Biochemist: The target is the STAS-like domain-containing protein from Desulfovirgula thermocuniculi: MRLFLGRYGPCLAGRALGREVRERIRETLAGSDRVILDFGGVEVASHGFCDEAFGKLAQEMGFSAFKRAVRFSNCSEDVAAVVRYALRERSRAVEGV

The starting design is a 63-residue minibinder: MTEREVIRELRRLRREAGPGDTDDVDRAAFRFLRRFRRANGPGSPRFRRVFREYERKYREVTR

Predicted complex (target, then binder):
Amino acid sequence: MRLFLGRYGPCLAGRALGREVRERIRETLAGSDRVILDFGGVEVASHGFCDEAFGKLAQEMGFSAFKRAVRFSNCSEDVAAVVRYALRERSRAVEGV
Amino acid sequence: MTEREVIRELRRLRREAGPGDTDDVDRAAFRFLRRFRRANGPGSPRFRRVFREYERKYREVTR
Repeated sequence: MRLFLGRYGPCLAGRALGREVRERIRETLAGSDRVILDFGGVEVASHGFCDEAFGKLAQEMGFSAFKRAVRFSNCSEDVAAVVRYALRERSRAVEGV
Repeated sequence: MTEREVIRELRRLRREAGPGDTDDVDRAAFRFLRRFRRANGPGSPRFRRVFREYERKYREVTR
């Protein structure tokens, strides 16, 4: 139900890590209706990480389903901005197709 | 985190970056360094050199 992303370190970066986190979220949602992503201890999250972990997942699930199932917690203002940007970018891509 | 720990973390990130991750990791590393520097000042000569290297890389990847 709760995933602690700070376990990966203060700097979440790289698409490889993003893919790993996406799979952890997918596994959690296979056994639970909801997941809380806890960003405690996370200082920075890169765009590539957020796109792979959250943007692509939201696109695959559908954004309404993603918003119902996934909650972000303990995000700094900077981290939250990057997450919102990655989700918005994928939302625009779906509309543009 | 100390300067030594910060540099160790940056080295770990570079070692674990995939071929397509270098720019993404470098951008995140620079942002992390900026936050650390703001909280702790300009640091040692070694830390300043590392910081300038990432600053240059950041400019290259954001062009």

Where do they meet?

Structural biologist: Mainly at two target loops, one around Pro10, Cys11, Ala13 and Gly14, the other from Glu43 to Ser46. Helical target residues, including Arg15, Ala16, Gly48 and Asp78, border them. The binder's second helix makes most of the contacts, helped by its first. Every structure here is modelled, and every statement about binding is a prediction drawn from those models.

Biochemist: What does Ala29Phe/Arg31Trp do to the binder?

Structural biologist: It is predicted to impair binding. Position 29 only grazes target Cys11 with either side chain. Trp31 still rests against target Val44 but lacks arginine's hydrogen bond to the Ala45 backbone. That loss may matter, though the substitutions come together.

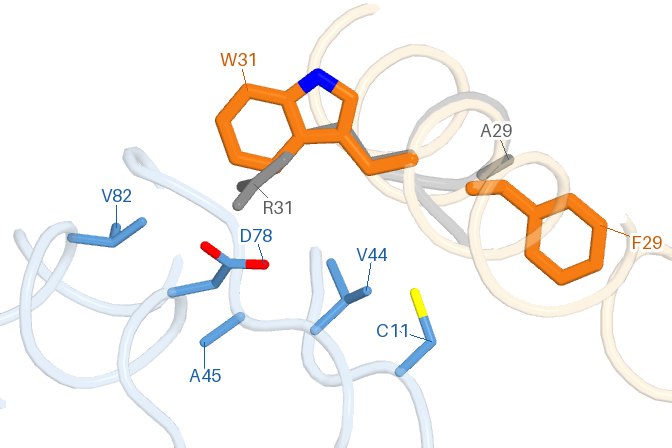
Ala29Phe/Arg31Trp near target Cys11, Val44 and Ala45, with old side chains gray, new ones orange and target residues blue. The close-ups each come from a single predicted structure, whose polar contacts are dashed; the text counts only contacts that most of the models share.

Biochemist: And Arg11Glu, in the first helix?

Structural biologist: This variant is predicted to bind much more weakly. Neither side chain makes a lasting target contact, yet the binder docks differently. The contacts don't explain why reversing this charge matters so much.

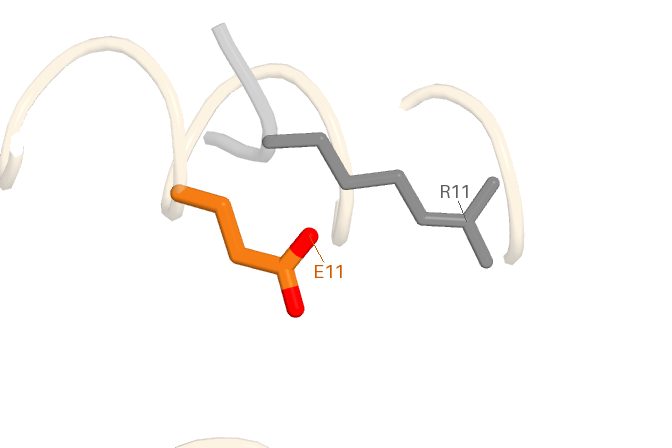
Arg11Glu, with the old binder laid onto the new pose and no target residue close enough to draw.

Biochemist: What about Asp21Gln, in the second helix?

Structural biologist: It is predicted to impair binding severely. Binder Asp21 lies against target Gly14 and Arg15 and hydrogen-bonds to the backbone of Arg15 and Ala16. With the longer, neutral glutamine, no reliable pose emerges. A carboxylate probably suits the exposed backbone NH groups where that target helix begins.

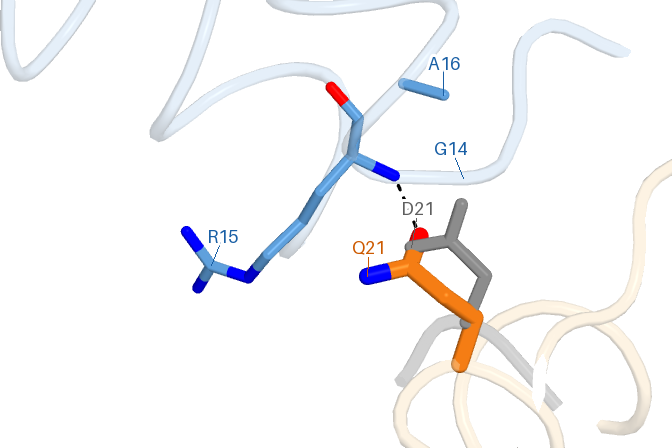
Asp21Gln beside target Gly14, Arg15 and Ala16.

Biochemist: And a hydrophobic residue there, Asp21Ile?

Structural biologist: Again, predicted binding is far weaker. Isoleucine's side chain cannot accept the hydrogen bonds aspartate takes from the target backbone, which may be why the model finds no convincing placement.

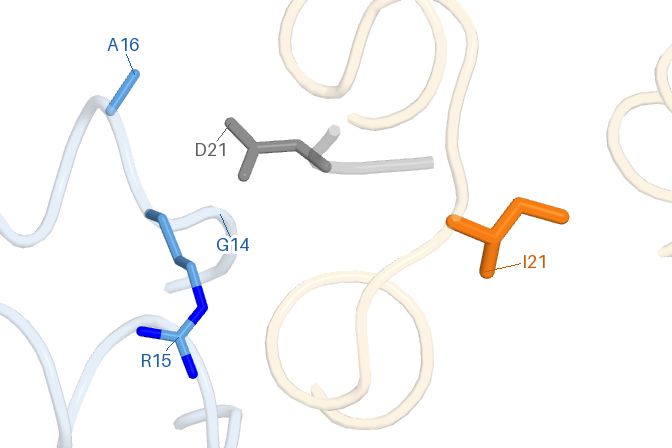
Asp21Ile laid onto the earlier pose, beside target Gly14, Arg15 and Ala16.

Biochemist: How does Asp26Ile fare?

Structural biologist: It is predicted to improve binding and becomes the running best. Position 26, in the second helix, has no steady target contact before or after, but binder Glu9 and Arg12 gain hydrogen bonds to the backbone of target Cys11. The effect looks indirect, perhaps through how the binder's helices settle together.

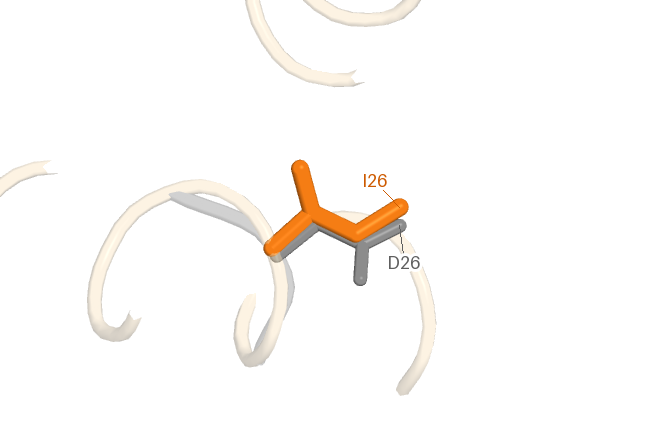
Asp26Ile, with no target residue close enough to draw.

Biochemist: With Ile26 in place, what does Asp21Ser do?

Structural biologist: The variant is predicted to bind more weakly than the running best. Serine keeps the contact with target Gly14 and the backbone hydrogen bond to Arg15, but loses the bond to Ala16 and the packing against Arg15. Binder Glu9 and Arg12 also lose their bonds to target Cys11. A small hydroxyl seems to do only part of aspartate's job.

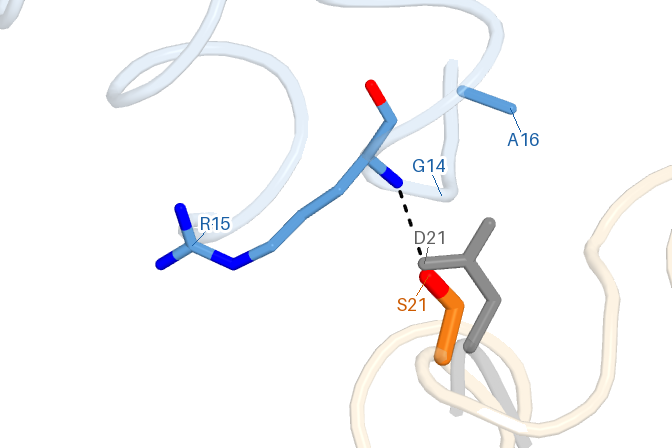
Asp21Ser beside target Gly14, Arg15 and Ala16.

Biochemist: What about Arg35Asp, further along that helix?

Structural biologist: That is predicted to impair binding. Binder Arg35 forms salt bridges with target Glu43 and Asp78. Aspartate gives those up and puts a negative charge near Asp78, where repulsion is likely.

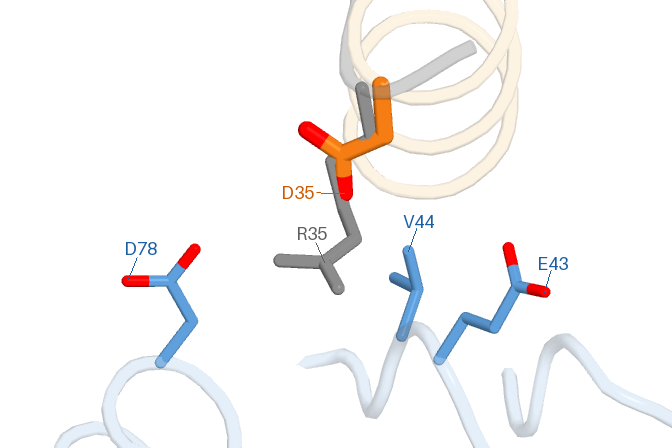
Arg35Asp near target Glu43, Val44 and Asp78.

Biochemist: And Glu9Phe/Val25Ala?

Structural biologist: The pair is predicted to bind far more weakly. Binder Glu9 had lain against target Pro10 and Cys11, hydrogen-bonding to the latter's backbone, while Val25 brushed Ala13 and Gly14. Phenylalanine cannot make that bond and alanine has less reach. No dependable pose remains, and either substitution could be responsible.

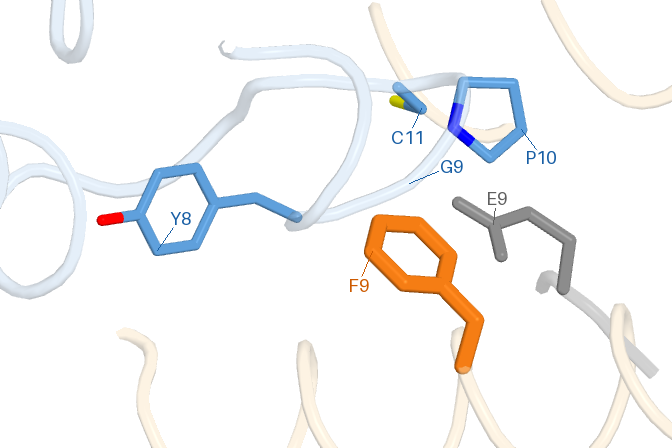
Glu9Phe near target Tyr8, Gly9, Pro10 and Cys11.

Biochemist: What happens with Phe32Lys/Arg35Ser?

Structural biologist: Together they are predicted to impair binding greatly. The binder's Phe32 ring spans both target loops, touching Pro10, Cys11, Glu43 and Val44, and Arg35 pairs with the acidic residues alongside. Removing both the ring and the salt bridges plausibly explains why the docking becomes uncertain.

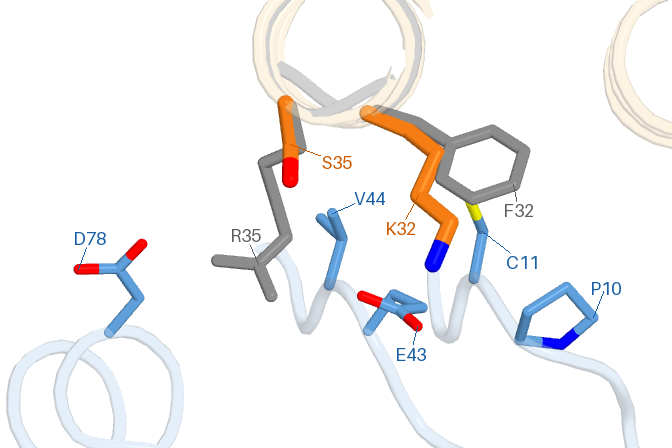
Phe32Lys/Arg35Ser laid onto the earlier pose, near target Pro10, Cys11, Glu43, Val44 and Asp78.

Biochemist: And Glu9Asp/Leu13Phe, both in the first helix?

Structural biologist: Much weaker binding is predicted. Binder Glu9 and Leu13 both meet target Cys11 in the running best, whereas this variant has no trustworthy pose. The shorter acid may fall short of the backbone, or the ring may crowd the loop.

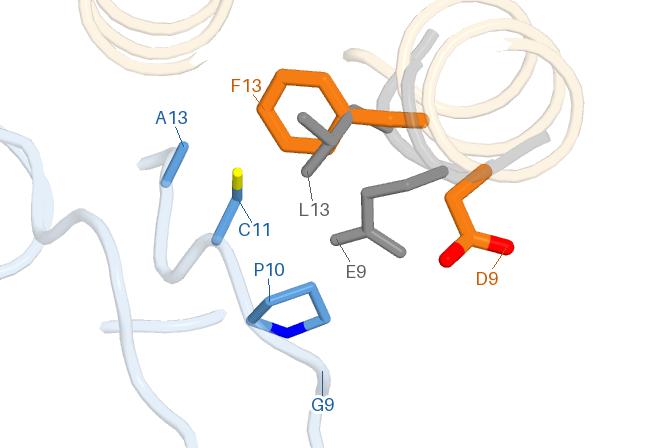
Glu9Asp/Leu13Phe laid onto the earlier pose, near target Gly9, Pro10, Cys11 and Ala13.

Biochemist: What does Gly18Pro/Tyr54Trp do?

Structural biologist: This variant is predicted to bind more tightly, and both substitutions join Ile26 in the running best. Pro18, in the loop before the second helix, packs against target Ala16, where glycine made no steady contact. Position 54, in the third helix, stays off the target. Binder Ala28 gains contact with target Ser46, while Phe32 loses Val44, and Glu9 and Arg12 lose their bonds to Cys11. Proline may add surface and stiffen the loop, but its share cannot be separated from tryptophan's.

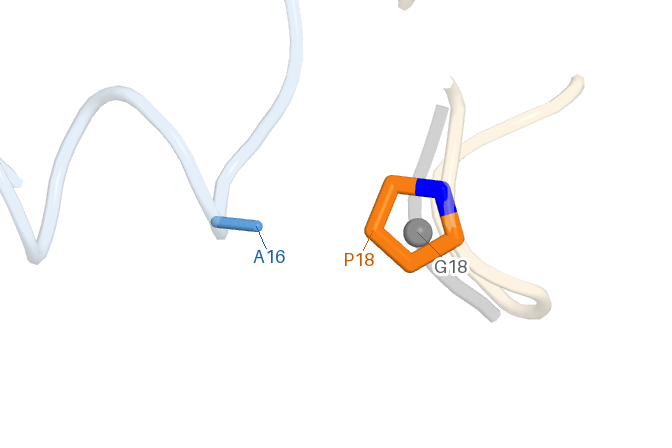
Gly18Pro beside target Ala16.

Biochemist: From there, what about Ala28Gln?

Structural biologist: It is predicted to impair binding sharply. Binder Ala28 sits against target Ser46. Glutamine instead touches Val44 and Asp78 and hydrogen-bonds to the Ala45 backbone, but in a different pose. The original arrangement probably lacks room for it.

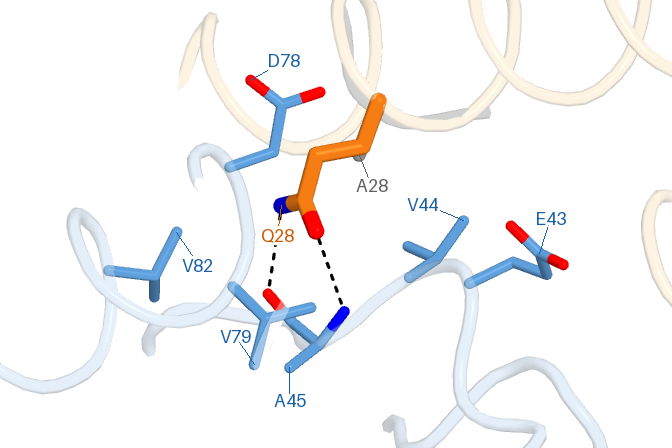
Ala28Gln, with the old binder laid onto the new pose, near target Glu43, Val44, Ala45 and Asp78.

Biochemist: And Asp23Pro/Glu60Ala?

Structural biologist: That variant is predicted to bind much more weakly. Neither position holds a target contact before or after, though binder Ala28 slips off target Ser46. Proline might distort the second helix near Asp21 and Asp24, but the contacts leave the cause open.

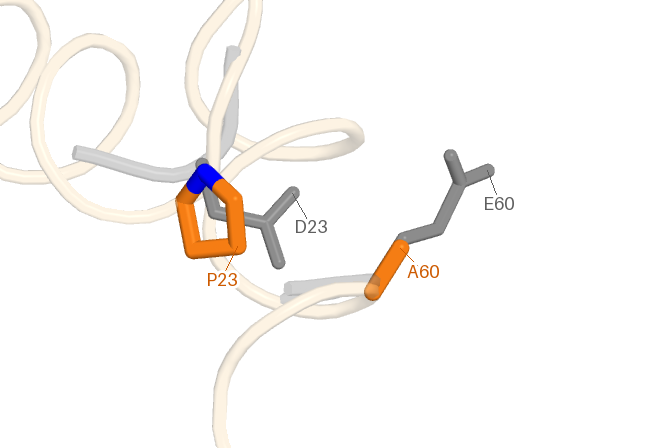
Asp23Pro/Glu60Ala, with the old binder laid onto the new pose and no target residue close enough to draw.

Biochemist: How about Ala28Ile/Arg31Lys?

Structural biologist: A large loss of binding is predicted. Ile28 reaches target Ala13, Val44 and Ala45 as well as Ser46. Lys31 stays on Val44 and trades the Ala45 backbone bond for a salt bridge with Asp78. Meanwhile binder Val25 leaves target Ala13, and Arg35 loses its Asp78 salt bridge and its hydrogen bond to the Glu43 backbone. The new contacts seem to come at the expense of established ones.

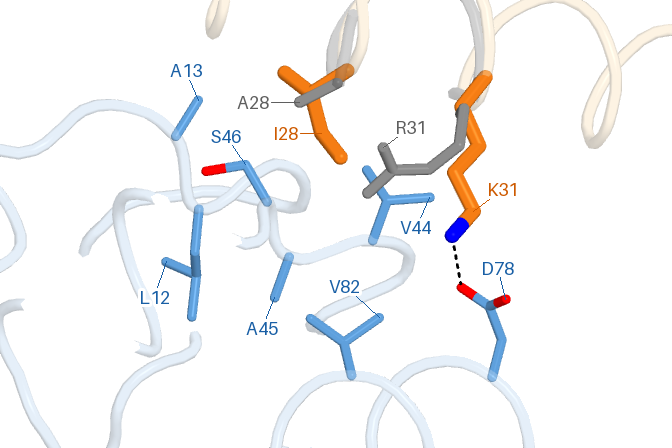
Ala28Ile/Arg31Lys near target Ala13, Val44, Ala45, Ser46 and Asp78.

Biochemist: What does Val25Ala do on its own?

Structural biologist: Even alone, it is predicted to impair binding greatly. Valine packs against target Ala13, which alanine scarcely reaches, and binder Arg31 loses its bond to the target's Ala45 backbone. This modest hydrophobic contact may help seat the whole helix.

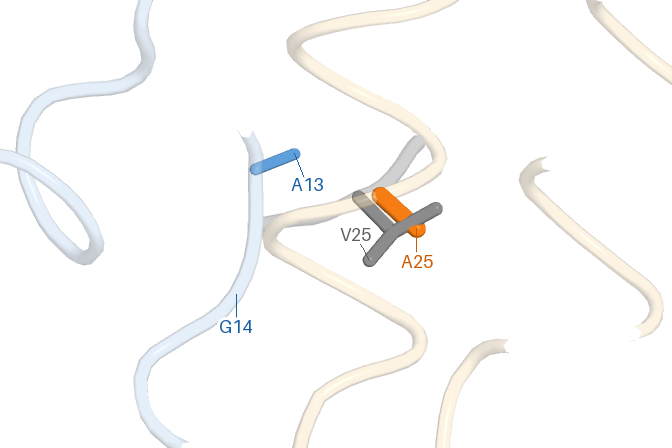
Val25Ala beside target Ala13 and Gly14.

Biochemist: And Leu13Met/Arg35Ala?

Structural biologist: The prediction is weaker binding. Met13 touches target Cys11 as leucine did, but Ala35 loses the salt bridges to Glu43 and Asp78 and the bond to the Glu43 backbone. That makes position 35 the likelier cause, in keeping with Arg35Asp.

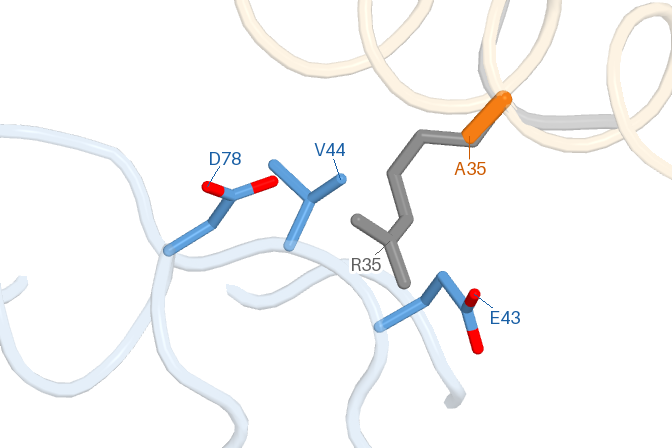
Arg35Ala near target Glu43, Val44 and Asp78.

Biochemist: What about two aromatics, Asp21Tyr/Ala28Tyr?

Structural biologist: They are predicted to impair binding severely. Binder Asp21 had gripped the backbone of target Arg15 and Ala16, and Ala28 had fitted against Ser46. With tyrosines, no credible pose appears. Both positions have tolerated other replacements poorly, so both may contribute.

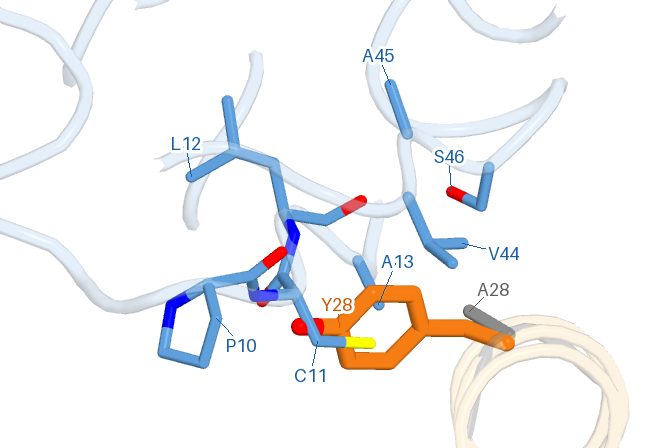
Ala28Tyr laid onto the earlier pose, near target Pro10 to Ala13 and Val44 to Ser46.

Biochemist: And Thr62Asn?

Structural biologist: Predicted binding is essentially unchanged. Near the end of the binder's third helix, neither residue engages the target. The running best keeps threonine.

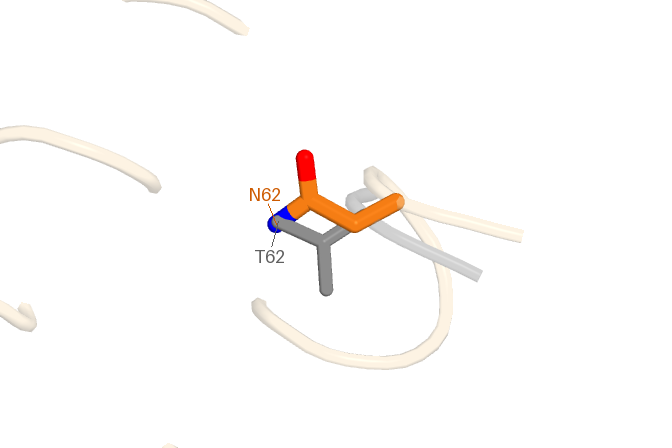
Thr62Asn, with no target residue close enough to draw.

Biochemist: What does Asp24Glu/Arg31Lys do?

Structural biologist: It is predicted to bind more weakly. Glu24 keeps aspartate's hydrogen bonds to target Ser46 and the backbone of Gly14 and Gly48, but its packing shifts from Gly14 to Ser46 and Gly48. Lys31 stays against Val44 without bonding to Ala45. Binder Ala28 also loses target Ser46, and Arg35 its bond to the Glu43 backbone. Either conservative substitution might disturb the fit.

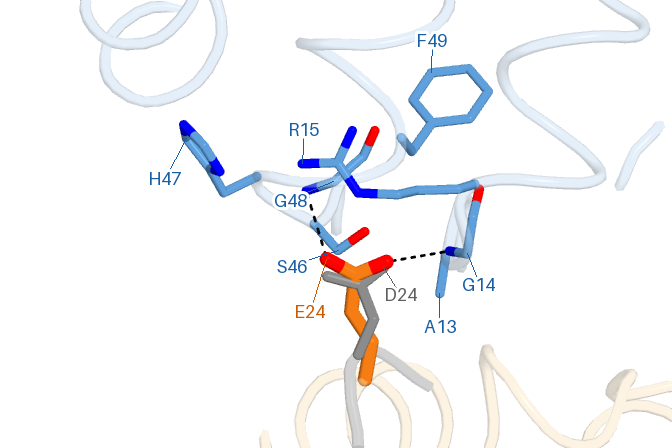
Asp24Glu near target Gly14, Arg15, Ser46, His47 and Gly48.

Biochemist: Which design comes out best overall?

Structural biologist: The one carrying Gly18Pro/Asp26Ile/Tyr54Trp, which has a confidently modelled interface and is predicted to bind far more tightly than the start: MTEREVIRELRRLRREAPPGDTDDVIRAAFRFLRRFRRANGPGSPRFRRVFREWERKYREVTR

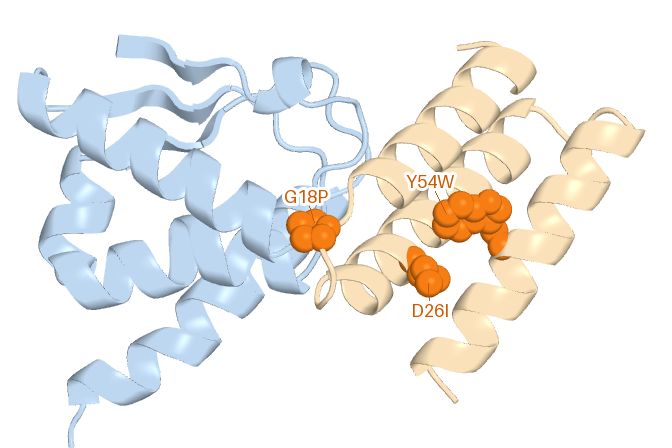
The final complex, with the target pale blue, the binder pale orange and the side chains that differ from the start as orange spheres.

Biochemist: So what does this target want from a binder?

Structural biologist: The predictions favor a helix that pairs short acidic side chains with exposed target backbone. Binder Asp21 does this at Arg15 and Ala16, and Asp24 at Gly14 and Gly48, also bonding to Ser46. Further along, they favor hydrophobic Val25 against target Ala13, small Ala28 against Ser46, and aromatic Phe32 across Pro10, Cys11 and Glu43. Arginine suits position 31, reaching the Ala45 backbone, and position 35, facing acidic Glu43 and Asp78. The support is clearest at 21, 25, 28 and 35, each changed on its own.

At the edges, binder Glu9 and Leu13 cover target Pro10 and Cys11, Arg12 bonds to the Tyr8 backbone, and Pro18 meets Ala16. Ile26 is favored without touching the target, and Trp54 only in company with Pro18.

The predictions argue against replacing Asp21, shrinking Val25, enlarging Ala28 or putting an acid at 35, and they suggest caution with proline inside the second helix. Extra contacts are no gain if they displace existing ones, and even a residue off the interface, like Arg11, may not be free to change.